# Side-chain substitutions in a minibinder against a Thermoprotei aspartic protease

Our target was a clan AA aspartic protease from Thermoprotei.

Target sequence: MGLRVKVKICYNNKCVEENALLNTGFETDEPVVSLPVRLAENLGLNILSSVEFEDPGFTKGTAYFGDYVMLEVSLNNESRGIKAKALITPGEEEAIVSDKCIEELGLVLDLRKGKVWFT

Starting binder sequence: QKRRFSEEEIEELKEIAIELLEKLKEEAGSEESYERYKFVVQIIMGLMNNGDYDALERYLERQ

Structure prediction before any mutation:
Amino acid sequence: MGLRVKVKICYNNKCVEENALLNTGFETDEPVVSLPVRLAENLGLNILSSVEFEDPGFTKGTAYFGDYVMLEVSLNNESRGIKAKALITPGEEEAIVSDKCIEELGLVLDLRKGKVWFT
Amino acid sequence: QKRRFSEEEIEELKEIAIELLEKLKEEAGSEESYERYKFVVQIIMGLMNNGDYDALERYLERQ
């Protein structure tokens, strides 16, 4: 369960539109967007390095860092875009937006009402 | 780990992965197709090196 927003993700001359999970528990030092492999392939992303991480519940997973992408969020009649580092995650099936992305985009999450807006 | 894989199951996943890689290598005739081959090699090698067989199985099923 979580709040999702429509995002547009672009790399070079390719863009995809997707619903992405806003995950404040996905804590990063810079803006990062986690992408399932299918989206990374559609964008033509290359793998620059690999990482191993530990999920909640002590399960280890594999991910790969790609290049920077443009991440655009549109809400109502307003949109904002930031650069985010792509994290390619074979074990995930949806795009996931990190806490630093949420912060830089100025997103406010109201979990009780299930609403998201810009500050 | 999510579920445990037997040695037999791991070997089967390896065989499926090798067959996929051989097919992609044979079909690589352009820069674009070669880049896709390299991408798939990197994904599979990373999953195998980390023993992430649950993710490997799901990835191979989507190919």

Every structure and every shift in binding here was computed, and none was measured.

## Mutant 1: positions 21, 35 and 49

We began with L to I at position 21, E to R at position 35 and N to E at position 49, and with these applied, the predicted hold on the target strengthened greatly. On the binder's second helix, E35 had only grazed target N46. R35 lay against target G44 and hydrogen-bonded to the backbone of L45, as arginine's length and donor groups allow. Elsewhere, binder E32 gained a salt bridge to target K14, binder F39 reached target A40, and binder Q42 bonded to the backbone of target I47.

Positions 21 and 49 made no lasting contact before or after. That made R35 the likeliest contributor, but it was never tested alone. All three substitutions went into the working design.

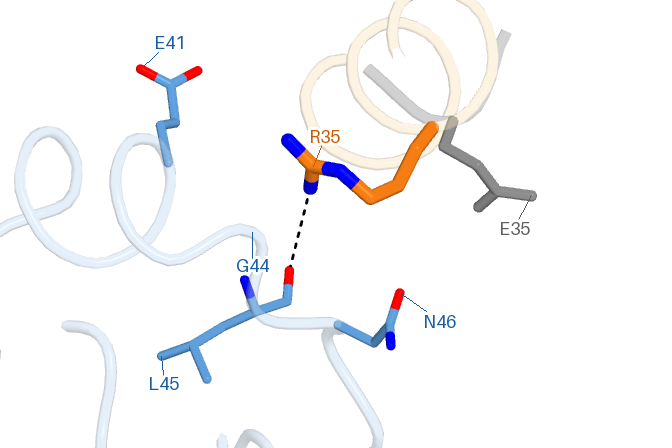
E to R at position 35 beside target E41, G44, L45 and N46, with the old side chain gray, the new one orange and the target's residues blue. These views use one predicted model apiece and draw its polar contacts as dashes; the text follows the consensus of the predictions, so the two can differ.

## Mutant 2: position 47

Here L to A at position 47 lowered predicted binding sharply. Binder L47, on the second helix, had rested against target T62 and P90, with a backbone hydrogen bond to Y64. With alanine, no reliable bound arrangement emerged. Presumably a lone methyl group could not fill the space that leucine had covered. The working design kept L47.

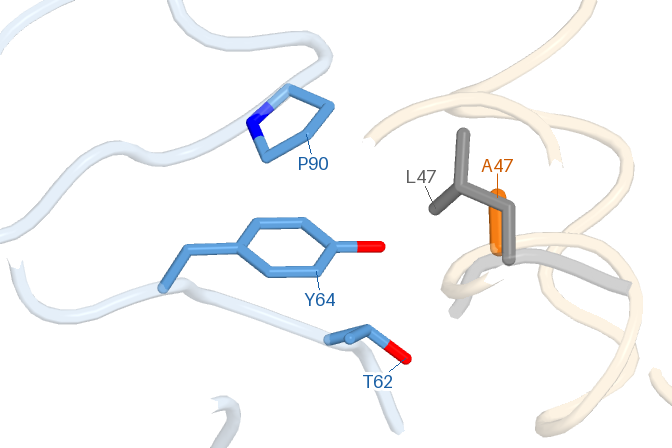
L to A at position 47, with target T62, Y64 and P90.

## Mutant 3: position 40

With V to N at position 40, the binder ranked below the working design in predicted binding. Both side chains only brushed target E41, so the contacts did not explain the drop. A polar amide may have suited this part of the second helix less well than nonpolar valine. V40 stayed.

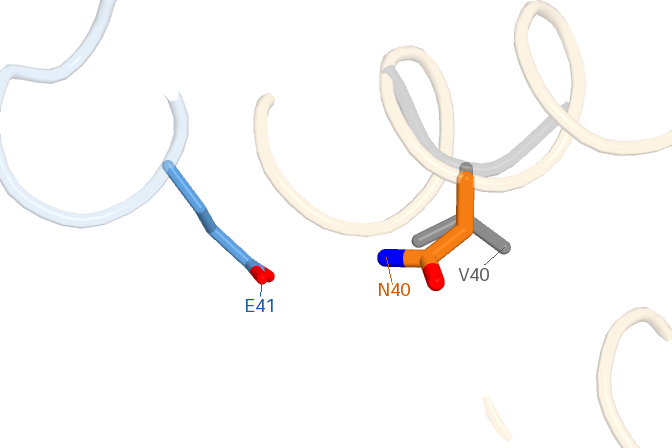
V to N at position 40, with target E41.

## Mutant 4: position 2

When K to R at position 2 went into the binder, computed affinity held about level. In the opening loop, K2 had leaned on target T59 and hydrogen-bonded to the backbone of K60. Arginine, also long and positive, kept the packing without the bond, which suggested that the bond counted for little. The substitution was not kept.

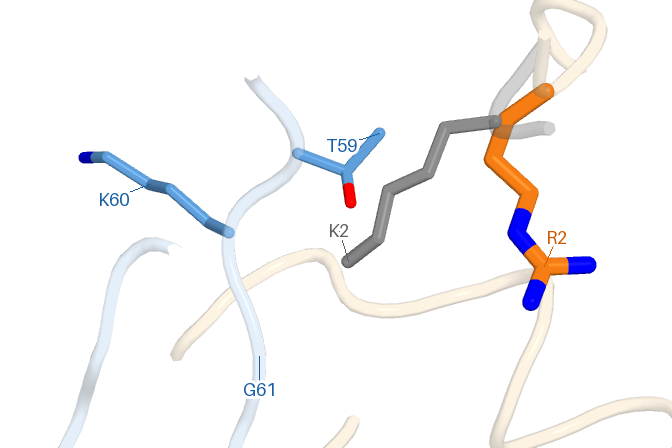
K to R at position 2, with target T59, K60 and G61.

## Mutant 5: positions 39, 58 and 62

Carrying F to I at position 39, R to A at position 58 and R to L at position 62, the binder was predicted to bind far worse than the working design. It could not be placed on the target with confidence.

Consider what it gave up. The ring of binder F39 had spread across target V37, A40, E41, I47 and I88, a largely nonpolar patch. On the third helix, R62 had formed a salt bridge with target E93, while R58 had hardly met target G91. Losing the broad ring or the charge pair could each have hurt, but we could not separate the effects. None was carried forward.

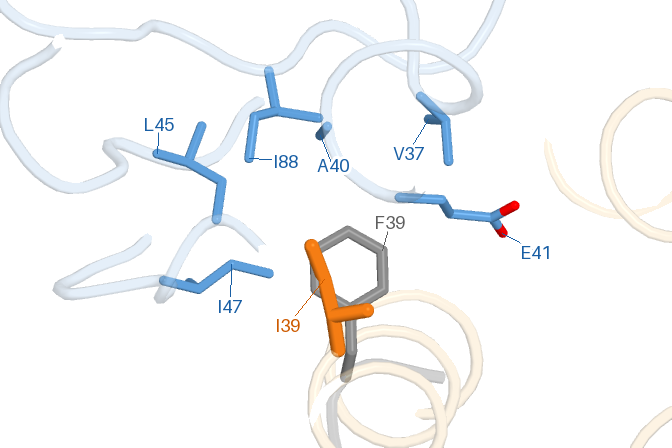
F to I at position 39, with target V37, A40, E41, L45, I47 and I88.

## Mutant 6: positions 35, 46 and 47

When R to A at position 35, G to Y at position 46 and L to T at position 47 were applied, the modelled association weakened greatly. No trustworthy complex remained. Alanine removed the side chain that had reached target G44 and L45. Tyrosine added a large ring where glycine had skimmed target T62 and Y64, and threonine offered less nonpolar surface than leucine to T62 and P90. Any of these might have been responsible, and all were dropped.

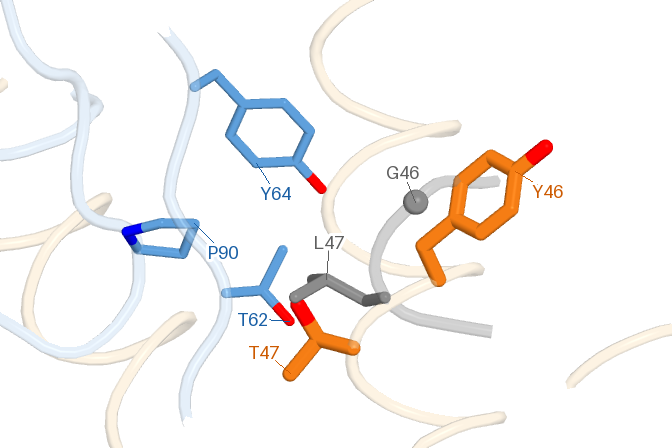
G to Y at position 46 and L to T at position 47, laid onto the earlier design's pose, with target T62, Y64 and P90.

## Mutant 7: position 52

Here D to H at position 52 cut predicted binding steeply. From the loop after the second helix, D52 had hydrogen-bonded to both the backbone and the side chain of target T62. The histidine mutant had no dependable position on the target. A compact carboxylate can accept two such bonds at once, and a bulkier, mostly neutral ring probably fitted that spot poorly. D52 remained.

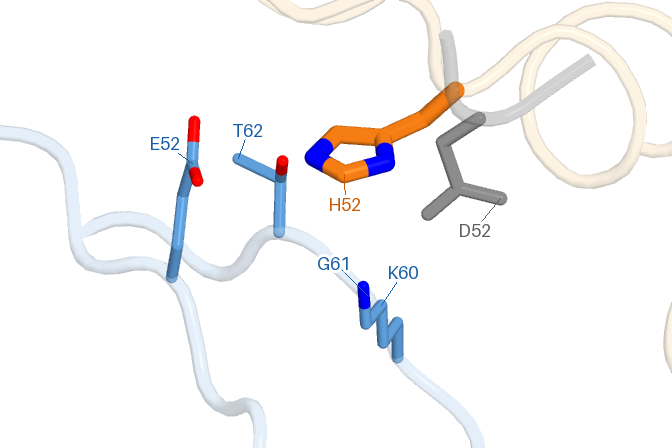
D to H at binder position 52, with target E52, K60, G61 and T62.

## Mutant 8: position 46

With G to M at position 46, the binder fell far below the working design in expected binding. Glycine had made only glancing contact with target T62 and Y64, so you might have seen a gap to fill. Yet methionine left no convincing complex. The likely reading was that having no side chain let the second helix approach the target closely. G46 stayed.

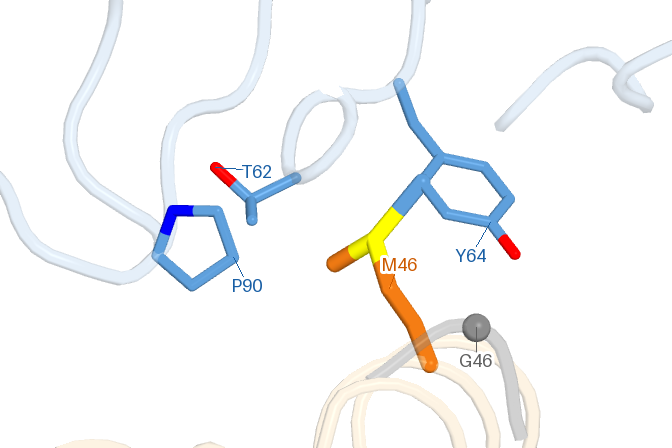
G to M at position 46, with target T62, Y64 and P90.

## Mutant 9: positions 6, 19 and 45

When S to T at position 6, E to A at position 19 and M to S at position 45 entered the binder, predicted affinity hardly moved. These sat in the opening loop, the first helix and the second helix, respectively. None touched the target consistently in either form, which probably explained the tolerance. The working design was unchanged.

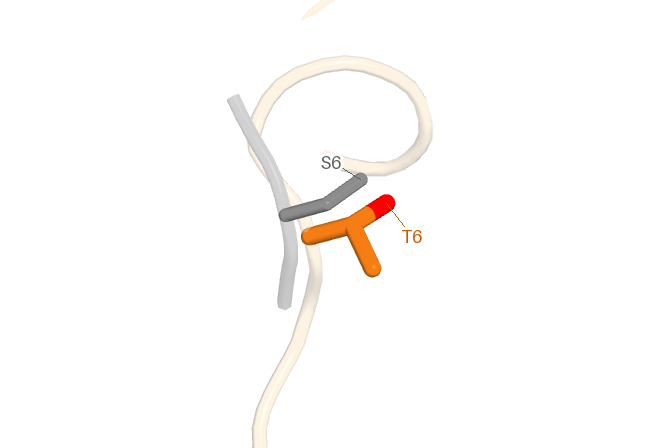
S to T at position 6, with no target residue near enough to be drawn.

## Mutant 10: positions 2, 39 and 47

Carrying K to Y at position 2, F to L at position 39 and L to A at position 47, the binder was expected to bind much worse than the working design. Its placement was too uncertain to read new contacts. Previously, K2 had met target T59 and K60, F39 had covered the patch around target V37, and L47 had lain on target T62 and P90.

Remember that alanine at 47 had caused a large loss by itself, so this told us little about the other two substitutions. All three were left behind.

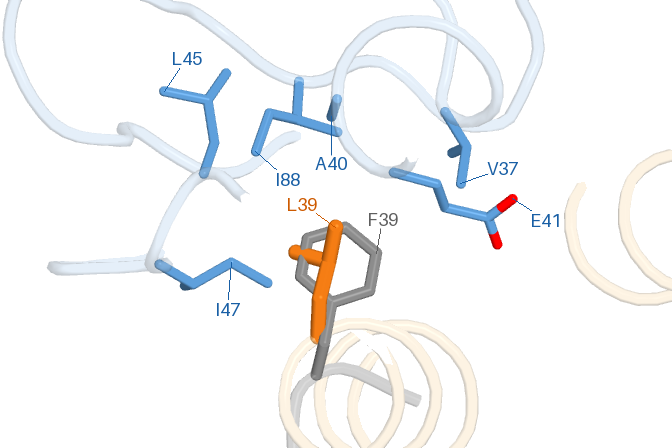
F to L at position 39, with target V37, A40, E41, L45, I47 and I88.

## Mutant 11: positions 32, 35 and 47

When E to D at position 32, R to G at position 35 and L to R at position 47 were applied, the predicted grip on the target weakened severely. No credible bound structure emerged, and each change to the second helix offered a possible reason. Aspartate shortened the side chain that had paired with target K14. Glycine removed the reach toward target G44 and L45, and tends to loosen helices. Arginine brought charge where leucine had packed against target T62 and P90. None was retained.

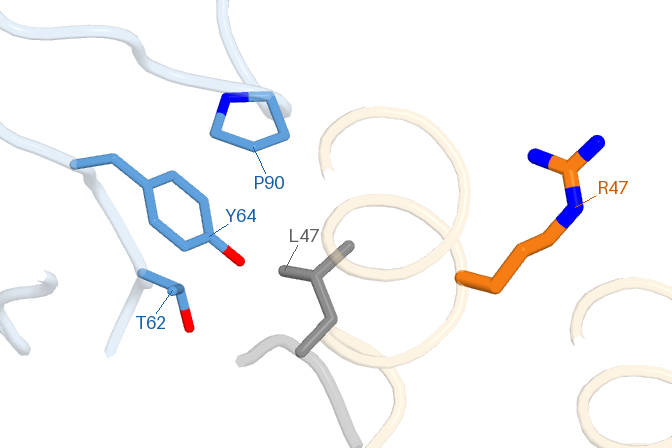
L to R at position 47, laid onto the earlier design's pose, with target T62, Y64 and P90.

## Mutant 12: position 46

Here G to D at position 46 lowered computed binding by a wide margin. Where glycine had sat lightly by target T62 and Y64, aspartate left the binder without a reliable placement. A short charged side chain had now fared like long, nonpolar methionine, which pointed to lack of room as the shared problem. Glycine stayed again.

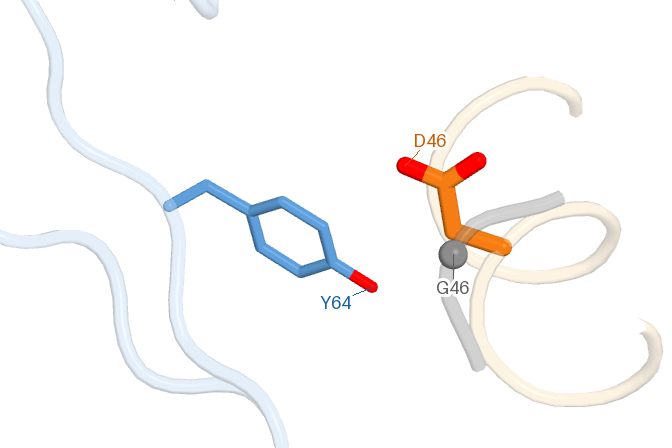
G to D at position 46, with target Y64.

## Mutant 13: positions 2, 43 and 47

With K to D at position 2, I to Y at position 43 and L to I at position 47, the binder ranked alongside the working design in predicted binding. Underneath that result, it had shifted on the target. On the second helix, Y43 kept isoleucine's packing with target I47, Y64 and P90 and added V37, but lost the backbone bond to Y64. Binder I47 kept its own backbone bond to Y64 and packed there instead of on T62 and P90.

Binder D2 let go of the target, and binder N50 and D52 lost their hydrogen bonds to target T62. Meanwhile, binder R35 reached target N12, and binder R36 gained packing and a salt bridge with target E41. Gains and losses may have cancelled, and the working design stood.

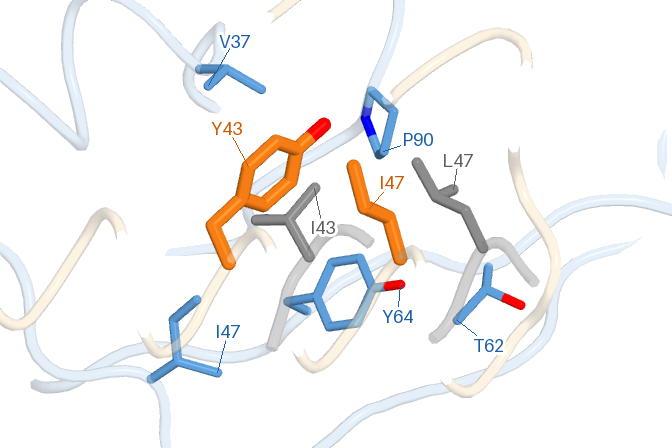
I to Y at position 43 and L to I at position 47, with target V37, I47, T62, Y64 and P90.

## Mutant 14: position 43

When I to F at position 43 went into the binder, predicted affinity rose greatly. Phenylalanine kept the packing against target I47, Y64 and P90 and extended it to V37, although the backbone bond to Y64 went. A broad hydrophobic ring probably covered this nonpolar surface more fully than isoleucine had.

Binder E32, R35 and R36 also gained packing with target K14, N12 and E41, respectively. Target T62, in turn, lost its packing with binder L47, its hydrogen bond with N50 and its backbone bond with D52. Tyrosine had reached the same four residues without a net gain, but we could not tell whether its hydroxyl or its companion substitutions made the difference. F43 joined the working design.

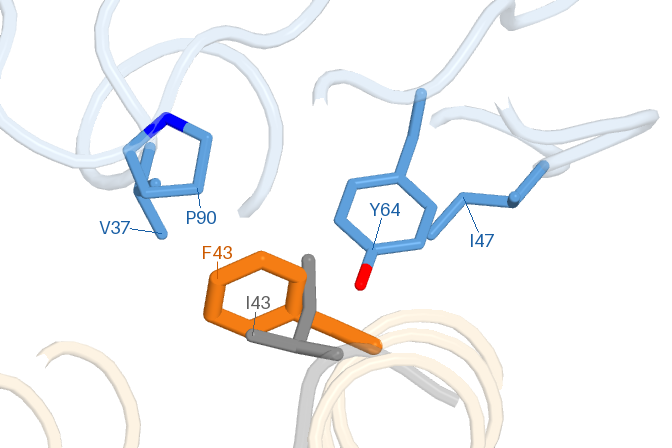
I to F at position 43, with target V37, I47, Y64 and P90.

## Mutant 15: position 1

Carrying Q to L at position 1, the binder was predicted to bind much like the working design. At the tip of the chain, both residues merely grazed target T59, so leucine probably had little chance to bury its nonpolar surface. Q1 stayed.

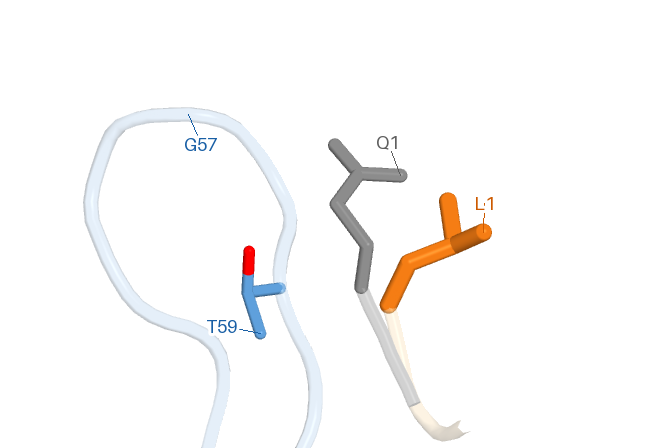
Q to L at position 1, with target G57 and T59.

## Mutant 16: position 36

When R to H at position 36 was applied, the modelled hold on the target weakened greatly. Histidine still lay against target E41, but arginine's salt bridge was gone, as you would expect from a shorter, mostly uncharged side chain.

Contacts changed along the second helix too. Binder F43 lost target I47, G46 lost its backbone bond to target Y64, and N50 came off target T62. Some earlier contacts returned: binder R35 with target G44, L47 with target T62, and F43's backbone bond to target Y64. The salt bridge may therefore have helped seat the whole helix. R36 was kept.

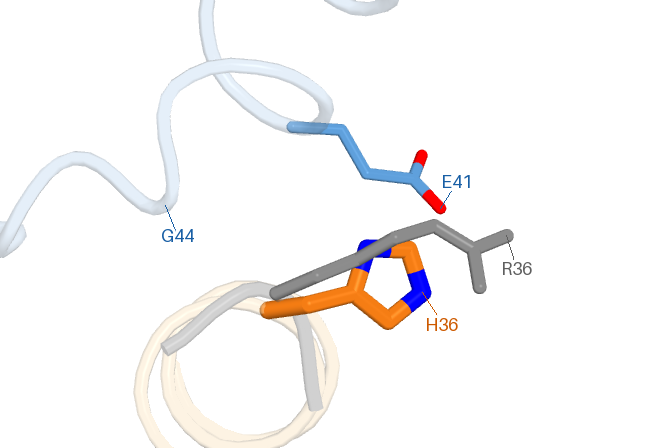
R to H at position 36, with target E41 and G44.

## The best design and what the predictions favored

The best design was mutant 14, predicted to bind far better than the start, with a confidently modelled interface. It carried L to I at position 21, E to R at position 35, I to F at position 43 and N to E at position 49.

Final sequence: QKRRFSEEEIEELKEIAIELIEKLKEEAGSEESYRRYKFVVQFIMGLMENGDYDALERYLERQ

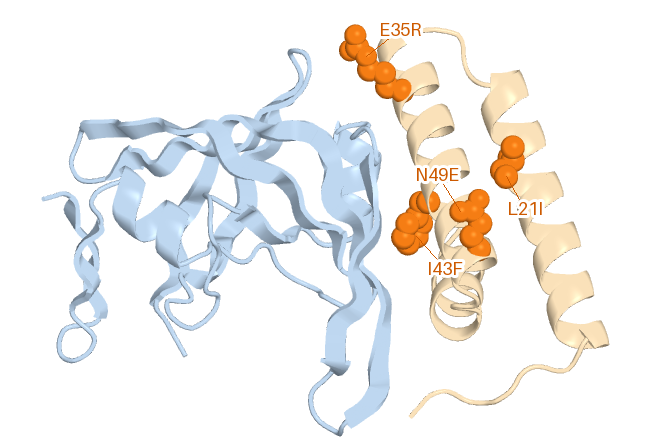
The whole final complex, with the target pale blue, the binder pale orange and the side chains that differ from the start as orange spheres.

So what did this target want? The predictions favored a second helix with a hydrophobic face: F39 and F43 over the surface around target V37 and I47, and L47 against target Y64. Phenylalanine at 43 was the clearest gain, while the case for F39 rested on its contacts. Position 47 appeared to need nonpolar bulk, with isoleucine tolerated in one combination, and position 46 favored glycine.

Around that face, the predictions favored complementary charges, most clearly binder R36 with target E41. Binder E32 with target K14, R62 with target E93, and R35's bond to the target backbone also featured, though none was tested alone. The substitutions at positions 1, 6, 19 and 45, and arginine at 2, mattered little. What the predictions warned against was adding a side chain at 46, shrinking 47 to alanine, placing asparagine at 40, or trading R36 or D52 for histidine.